The target was the bacterial phosphohistidine phosphatase SixA.

Target sequence: MQKKMLYLVQHGEAKSKEEDPERSLTEKGRRDVKKVAVWAAQTGLRIEQIRHSGKRRAAETAEIFAKKLNLKKNVSAVSGIAPNDDVEPVASILEQEGQSIMIVGHLPFLNRLASRLLVGNSERTVVRFRNGGLVGLSCDSGNWSVALLVPGDLN

Starting minibinder sequence: MTIIEKMKEYAKEEIENLMENAGLSLEQLRKSLKLAFMFNKDGKWFRVYIDENDEIVAEEVKR

Folding the sequences together gives this model.
Amino acid sequence: MQKKMLYLVQHGEAKSKEEDPERSLTEKGRRDVKKVAVWAAQTGLRIEQIRHSGKRRAAETAEIFAKKLNLKKNVSAVSGIAPNDDVEPVASILEQEGQSIMIVGHLPFLNRLASRLLVGNSERTVVRFRNGGLVGLSCDSGNWSVALLVPGDLN
Amino acid sequence: MTIIEKMKEYAKEEIENLMENAGLSLEQLRKSLKLAFMFNKDGKWFRVYIDENDEIVAEEVKR
Repeated sequence: MQKKMLYLVQHGEAKSKEEDPERSLTEKGRRDVKKVAVWAAQTGLRIEQIRHSGKRRAAETAEIFAKKLNLKKNVSAVSGIAPNDDVEPVASILEQEGQSIMIVGHLPFLNRLASRLLVGNSERTVVRFRNGGLVGLSCDSGNWSVALLVPGDLN
Repeated sequence: MTIIEKMKEYAKEEIENLMENAGLSLEQLRKSLKLAFMFNKDGKWFRVYIDENDEIVAEEVKR
């Protein structure tokens, strides 16, 4: 019996709107994400799908993971995970989710989602995200816990 | 401060945040899946976790 996993990734460092109206990733952002993606692939993390917000920075981050994880055909843009969206609809979907998936998104949404799953209160920050960082949550019989924190490079 | 000390300090701050803001005890954090942090430095990966003696331990991940 395998626990299902949820991997939450904050998009890599993105350009300002002044530099790029689409806010694509910076070169540093791409490098940071690639380090984590390569590590995830080498470690053999089980990830079956990647979902992202559709914003350029999230899509680019998701594409880097998808390439390294051989999941290019299992990447989708979904609604409801934009930075300020209500976490409850997505939390409800995730409670019913049968696969281990990755969600690439934004703050504060990811903070609030993690807190909602872990402690039932989206208004407290219980896990801190970094750009390009990965937080792994496990779910065992409806009980969520923190299994993995990959902040990446310390500066 | 050494890189190992930085990794342990980061982990300690996150553990304290979880205890303060989620109401989790150190025992609960140690017991769940052996809470682990993964850090990269100079191409090497390090695992930081809470051991059986409730101490924060850092070790390089070997292939």

All structures and binding effects described here came from computation, not from measurement.

## Trial 1: position 40

With p.Asn40Glu, the binder was predicted to outperform the starting design. Asn40, on the binder's first strand, had made only a backbone hydrogen bond to target Gly152. Glutamate kept that bond, packed against target Lys35 and formed a salt bridge with it. The new pairing probably outweighed any repulsion from target Asp153 nearby, and this variant became the baseline.

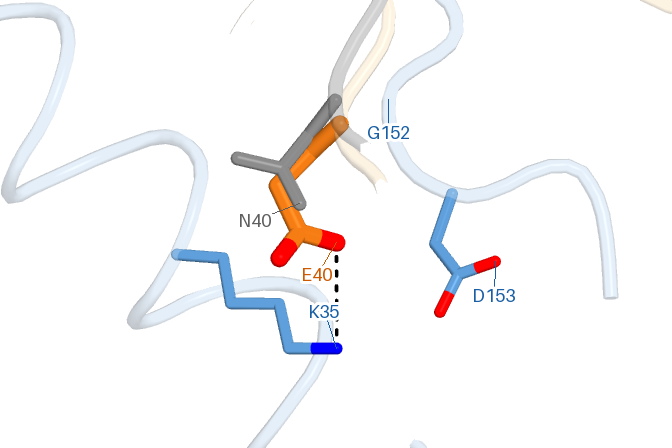
The p.Asn40Glu change beside target Lys35, Gly152 and Asp153, with the old side chain gray, the new one orange and target residues blue. Here and below, any dashes link polar atoms that lie close in one sampled model; the description keeps to bonds found in a majority of the models.

## Trial 2: position 40

By the model's reckoning, the p.Glu40Leu variant was a weaker binder than the baseline. Leucine still lay against target Lys35 and kept the backbone bond to Gly152, but could not form the salt bridge. Binder Asn21 also lost its hydrogen bond to target Thr125. Relieving the repulsion from Asp153 apparently did not make up for these losses, and Glu40 stayed.

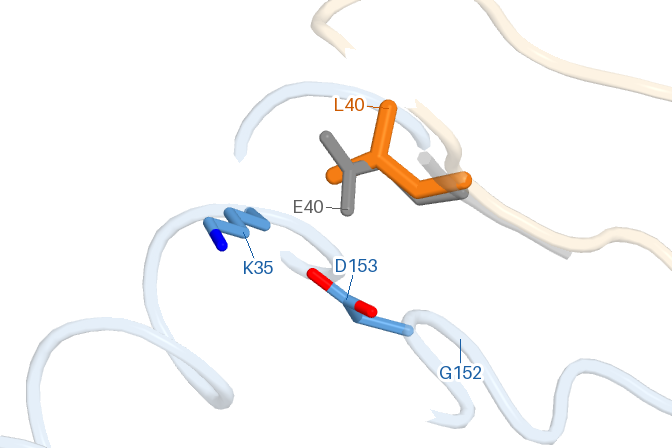
The p.Glu40Leu change with target Lys35, Gly152 and Asp153.

## Trial 3: position 17

Put simply, p.Asn17Tyr made the modelled binder stick less tightly. From the binder's first helix, Asn17 had hydrogen-bonded to the backbone of target Thr125 and Val126. Tyrosine packed against both and against Arg128, but kept only the Thr125 bond. Binder Glu13 lost its salt bridge to target Arg128, and binder Asn21 and Glu40 lost hydrogen bonds, suggesting that the bulky ring disturbed the wider fit.

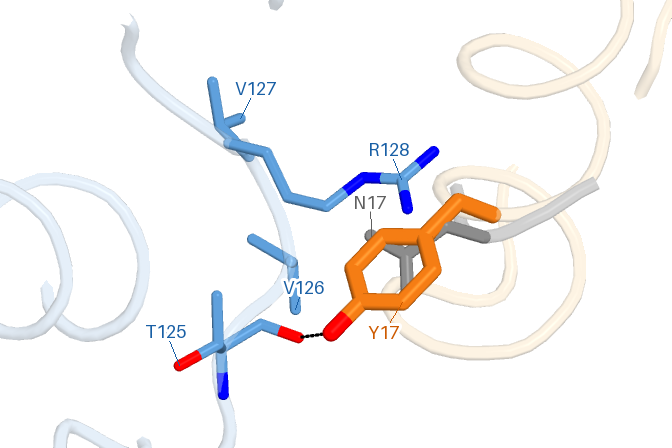
The p.Asn17Tyr change along target Thr125, Val126, Val127 and Arg128.

## Trial 4: position 39

Against the baseline, p.Phe39Leu was predicted to give a far poorer binder. Phe39, on the first strand, had rested on Pro151 and Leu154 in the target's C-terminal tail. The leucine variant could not be placed reliably, so its contacts were unknown. A smaller, branched side chain may have covered this patch less well than a flat ring.

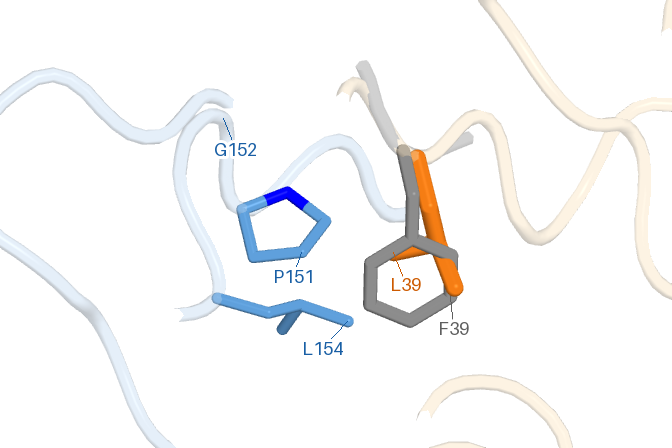
The p.Phe39Leu change near target Pro151, Gly152 and Leu154.

## Trial 5: position 21

The p.Asn21Trp variant underperformed the baseline in the predictions. Asn21, in the first helix, had packed on target Arg124, bonded to it through the binder's backbone, and hydrogen-bonded to the backbone of target Thr125. Tryptophan lay against Arg124 and Val126 but made neither bond. Extra nonpolar surface seemed a poor exchange for polar contacts with this loop.

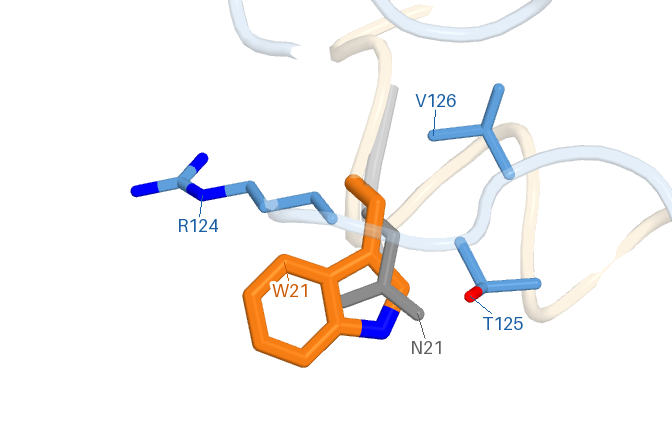
The p.Asn21Trp change beside target Arg124, Thr125 and Val126.

## Trial 6: position 21

The model rated p.Asn21Asp a much weaker binder than the baseline and found no dependable binding arrangement for it. Aspartate is close to asparagine in shape, but is charged and cannot donate a side-chain hydrogen bond. That difference may have broken the link to the backbone of target Thr125, and the positive Arg124 nearby evidently offered no rescue.

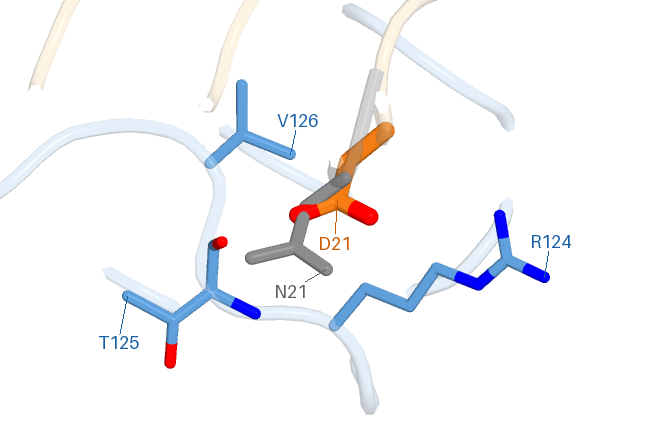
The p.Asn21Asp change with target Arg124, Thr125 and Val126.

## Trial 7: position 35

With p.Leu35Lys, the binder was expected to hold the target less tightly. Leu35, in the loop before the binder's first strand, had only grazed target Ala147, and the lysine variant's position on the target was uncertain. So light a contact explained little, although a charge would plausibly be unwelcome beside this nonpolar stretch of target strand.

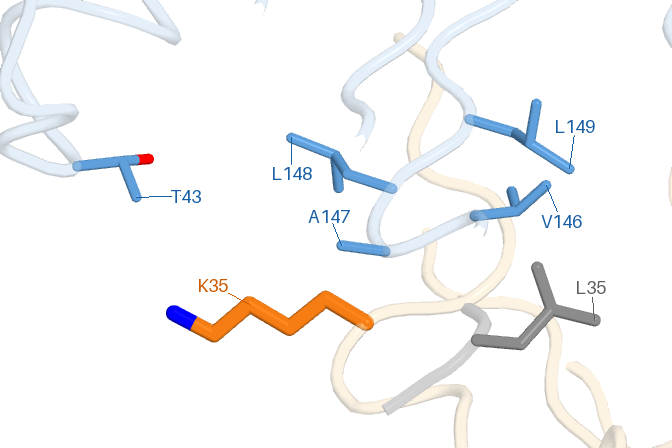
The p.Leu35Lys variant laid onto the earlier design's pose, near target Val146, Ala147, Leu148 and Leu149.

## Trial 8: position 37

Relative to the baseline, p.Phe37Tyr left a far poorer predicted binder. Phe37, on the first strand, had packed against target Leu149, whereas the tyrosine variant gave no trustworthy complex. The only addition was a hydroxyl, which may have been crowded or left without a hydrogen-bond partner in these greasy surroundings. Phe37 was retained.

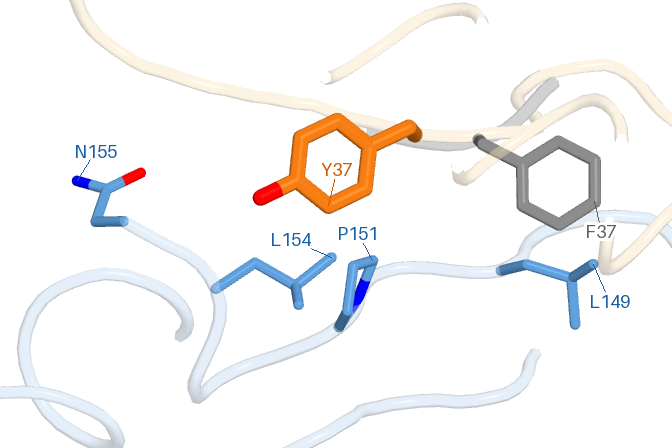
The p.Phe37Tyr change near target Leu149, Pro151, Leu154 and Asn155.

## Trial 9: position 38

When p.Met38Phe was assessed, it outperformed the baseline by a large predicted margin. Like methionine, phenylalanine packed on target Trp39 and Val150, while its backbone paired with target Leu149 and Gly152. The partners were the same, so the gain presumably came from a broad, rigid ring fitting them better than a flexible chain. Phe38 joined Glu40 in the baseline.

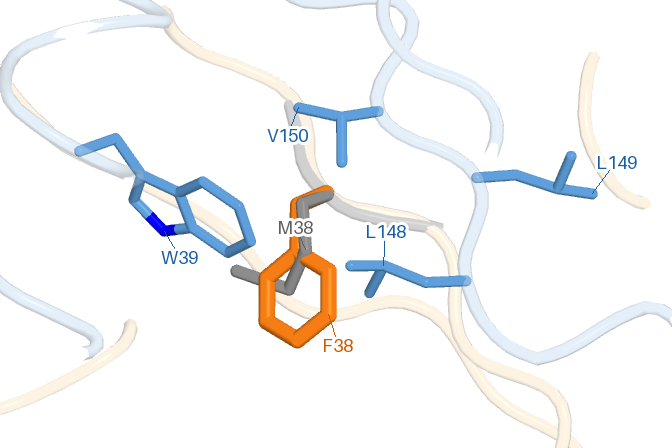
The p.Met38Phe change against target Trp39, Leu148, Leu149 and Val150.

## Trial 10: position 18

According to the model, the p.Leu18Glu variant bound far more weakly than the baseline. Leu18, in the first helix, had packed on target Val126, while glutamate only brushed Val126, Val127, Val146 and Leu149. Binder Met7 gained contact with target Leu154, but binder Tyr10, Asn21 and Leu35 each lost packing. Placing a carboxylate among nonpolar side chains was the likely cost.

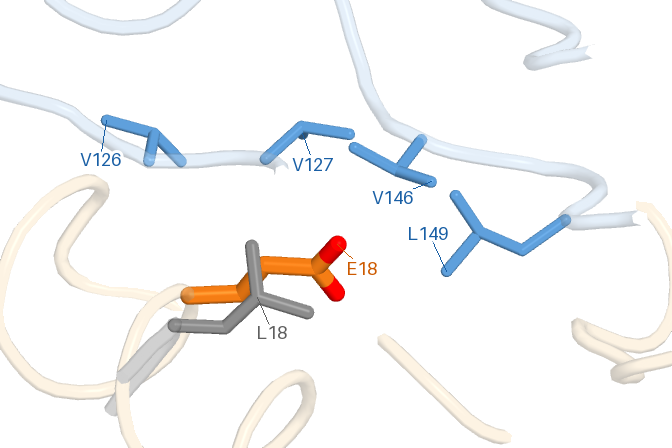
The p.Leu18Glu change among target Val126, Val127, Val146 and Leu149.

## Trial 11: position 61

In short, p.Val61Ile was predicted to make the binder stick more tightly. Val61, on the binder's third strand, had no consistent contact with the target, and the longer isoleucine just reached target Trp39. That faint touch hardly explained the gain, which may also have reflected better packing within the binder. Ile61 was carried into the baseline.

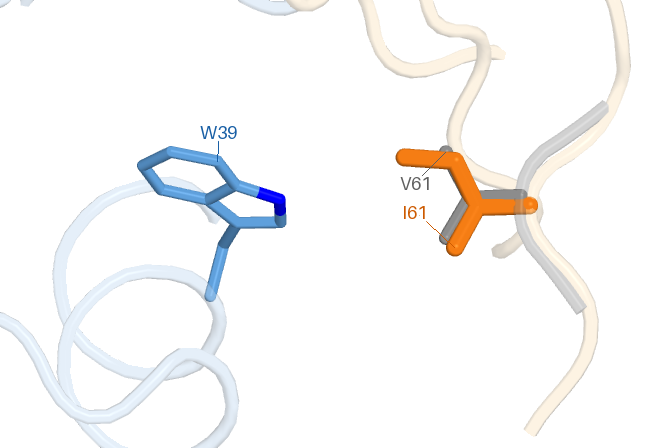
The p.Val61Ile change near target Trp39.

## Trial 12: position 21

Compared with the baseline, p.Asn21Gly was computed to be a poorer binder. Glycine made a backbone hydrogen bond to target Arg124, but gave up asparagine's packing on that residue and its bond to Thr125. Binder Asn17 lost its own Thr125 bond as well. Tryptophan, aspartate and glycine had all lacked asparagine's side-chain amide, which pointed to that group as the useful feature.

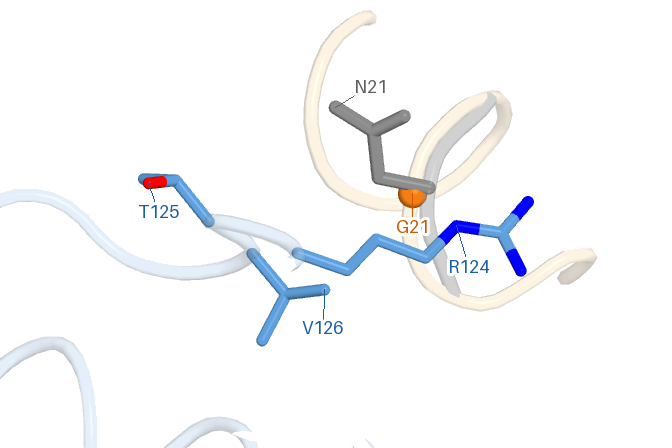
The p.Asn21Gly change next to target Arg124, Thr125 and Val126.

## Trial 13: position 35

The p.Leu35Met variant fell far short of the baseline in predicted binding. In this baseline, Leu35 packed on target Val146 and Leu149, and methionine did the same, so the contacts did not account for the drop. Since lysine had also fared worse, the site may have preferred a compact, branched side chain to a long, flexible one.

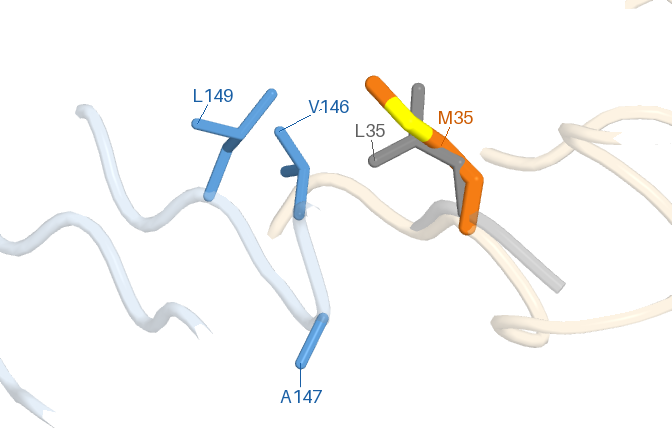
The p.Leu35Met change against target Val146, Ala147 and Leu149.

## Trial 14: position 10

As modelled, p.Tyr10Trp was a much weaker binder than the baseline. Tyr10, in the first helix, had packed on target Arg130, Pro151 and Leu154. Tryptophan kept Pro151 and Leu154 but traded Arg130 for Arg128, to which it also made a backbone hydrogen bond. Binder Leu33 newly touched target Ser145. The added contacts did not help, perhaps because the larger ring could not sit where tyrosine had.

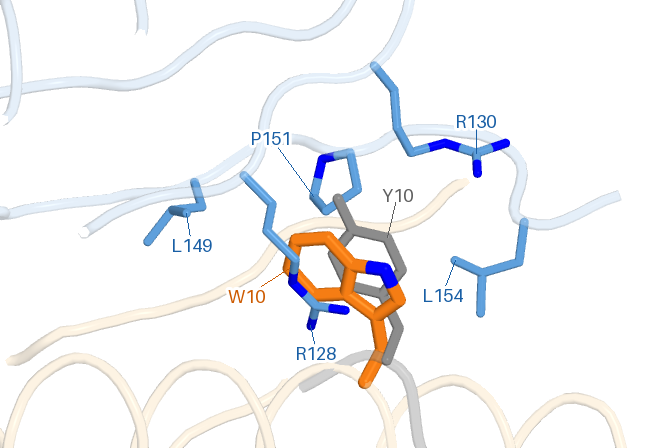
The p.Tyr10Trp change with target Arg128, Arg130, Pro151 and Leu154.

## Trial 15: position 3

The p.Ile3Gln change greatly loosened the binder's predicted grip. Ile3, near the start of the first helix, had no steady target contact in the baseline, and glutamine only skimmed target Leu154. However, binder Phe38 and Glu40 both lost their backbone bonds to target Gly152, and Glu40 no longer lay near Asp153. Isoleucine may have indirectly supported the fit against the target's tail.

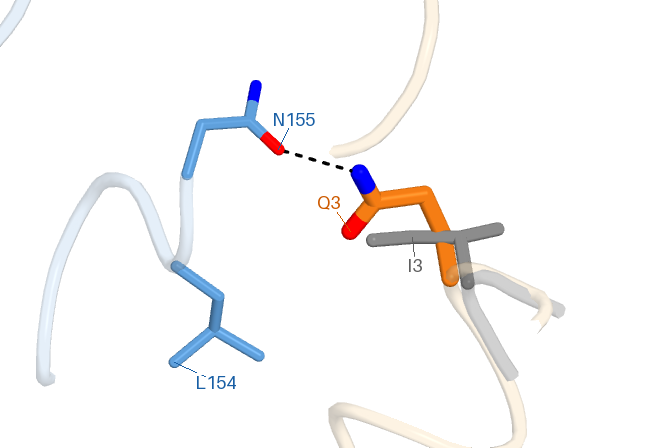
The p.Ile3Gln change near target Leu154 and Asn155.

## Trial 16: position 40

Set against the baseline, p.Glu40Asp was predicted to leave a far poorer binder. Aspartate kept the salt bridge to target Lys35 but not the packing, exchanged the backbone bond to Gly152 for one to Asp153, and lay close to the like charges of both Asp32 and Asp153. Binder Glu14 gained packing on target Leu149, while binder Tyr10, Asn17 and Leu35 lost contacts. Charge alone seemed insufficient, with glutamate's extra length probably allowing the salt bridge without a shift in fit.

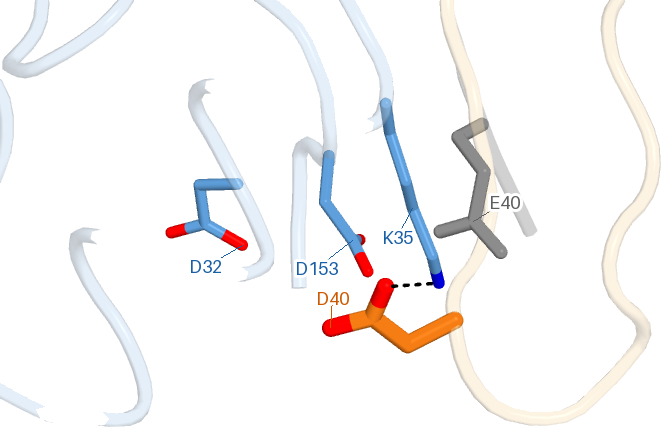
The p.Glu40Asp change with target Asp32, Lys35 and Asp153, the old binder laid onto the new pose.

## Trial 17: position 14

In the calculations, p.Glu14Lys heavily underperformed the baseline. Glu14, in the first helix, had packed on target Val127 and Arg128 and formed a salt bridge with the arginine. The lysine variant could not be positioned with confidence. Reversing the charge probably turned attraction to Arg128 into repulsion.

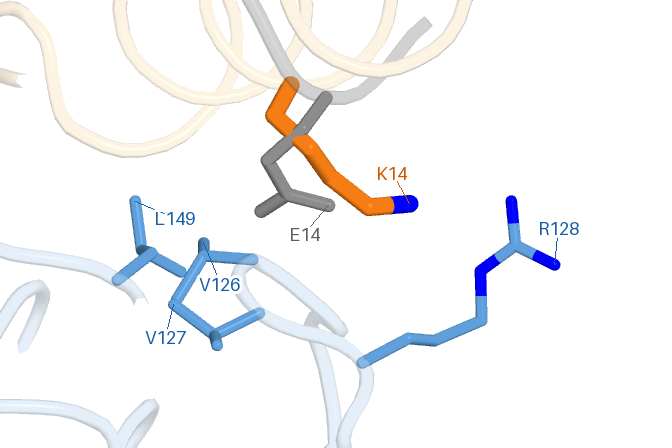
The p.Glu14Lys change near target Val126, Val127, Arg128 and Leu149.

## Trial 18: position 10

By the model's estimate, the p.Tyr10Ile variant was far weaker than the baseline. Isoleucine scarcely reached target Arg130, Pro151 and Leu154, where tyrosine had packed. Binder Ile3 and Lys6 picked up contacts with Leu154, but binder Phe38 and Glu40 lost their backbone bonds to target Gly152. With both a larger and a smaller replacement faring badly, the site appeared to suit tyrosine's size and shape.

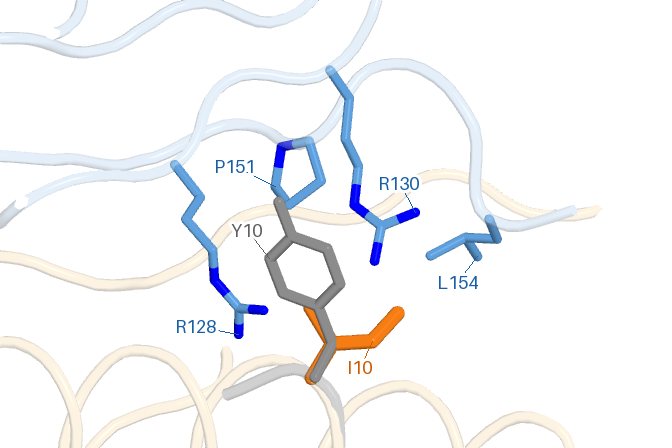
The p.Tyr10Ile change with target Arg128, Arg130, Pro151 and Leu154.

## Trial 19: position 38

Put plainly, p.Phe38Lys made the modelled binder stick much less tightly. Phe38 had packed on target Trp39, Leu148 and Val150 and paired through its backbone with Leu149 and Gly152. Lysine kept only a glancing contact with Gly152. Binder Met7, Glu14 and Leu18 gained contacts while Tyr10, Asn21 and Leu35 lost some, suggesting that the binder shifted when a charged chain faced this hydrophobic patch.

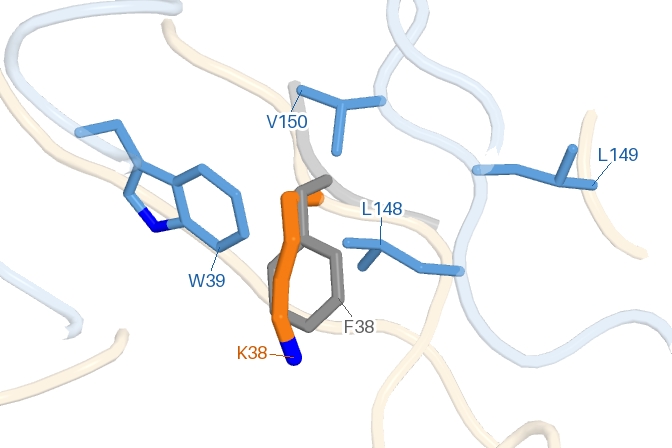
The p.Phe38Lys change near target Trp39, Leu148, Leu149 and Val150.

## The resulting design

The best design overall combined p.Met38Phe, p.Asn40Glu and p.Val61Ile. It was predicted to bind far better than the starting design, with a confidently modelled interface.

Final sequence: MTIIEKMKEYAKEEIENLMENAGLSLEQLRKSLKLAFFFEKDGKWFRVYIDENDEIVAEEIKR

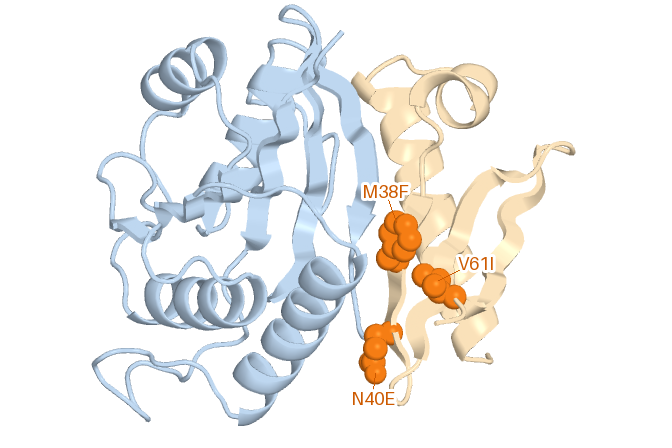
The whole final complex, with the target pale blue, the binder pale orange and the side chains that differ from the start as orange spheres.

## What the target wanted from a binder

The predictions favored a binder strand that paired with the backbone of target Leu149 and Gly152 and carried phenylalanines at positions 37, 38 and 39. Phe38 gave the largest gain, covering target Trp39, Leu148 and Val150, with binder Trp45 on the same patch. Position 40 did best with glutamate reaching target Lys35, and position 61 with isoleucine near target Trp39.

Along the binder's first helix, they favored Tyr10 against target Arg130, Pro151 and Leu154, an acidic residue at position 14 opposite target Arg128, and asparagines at 17 and 21 bonding to the backbone of the target loop around Thr125. Leucines at binder positions 18 and 35 suited the target's nonpolar Val126, Val146 and Leu149, and Ile3 was worth keeping despite having no steady contact.

They disfavored charges on the hydrophobic patches, a positive residue facing target Arg128, and bulky rings in place of the asparagines. Even conservative changes at binder positions 35, 37, 39 and 40 brought large predicted losses, so side-chain length and shape appeared to matter as well as chemical class.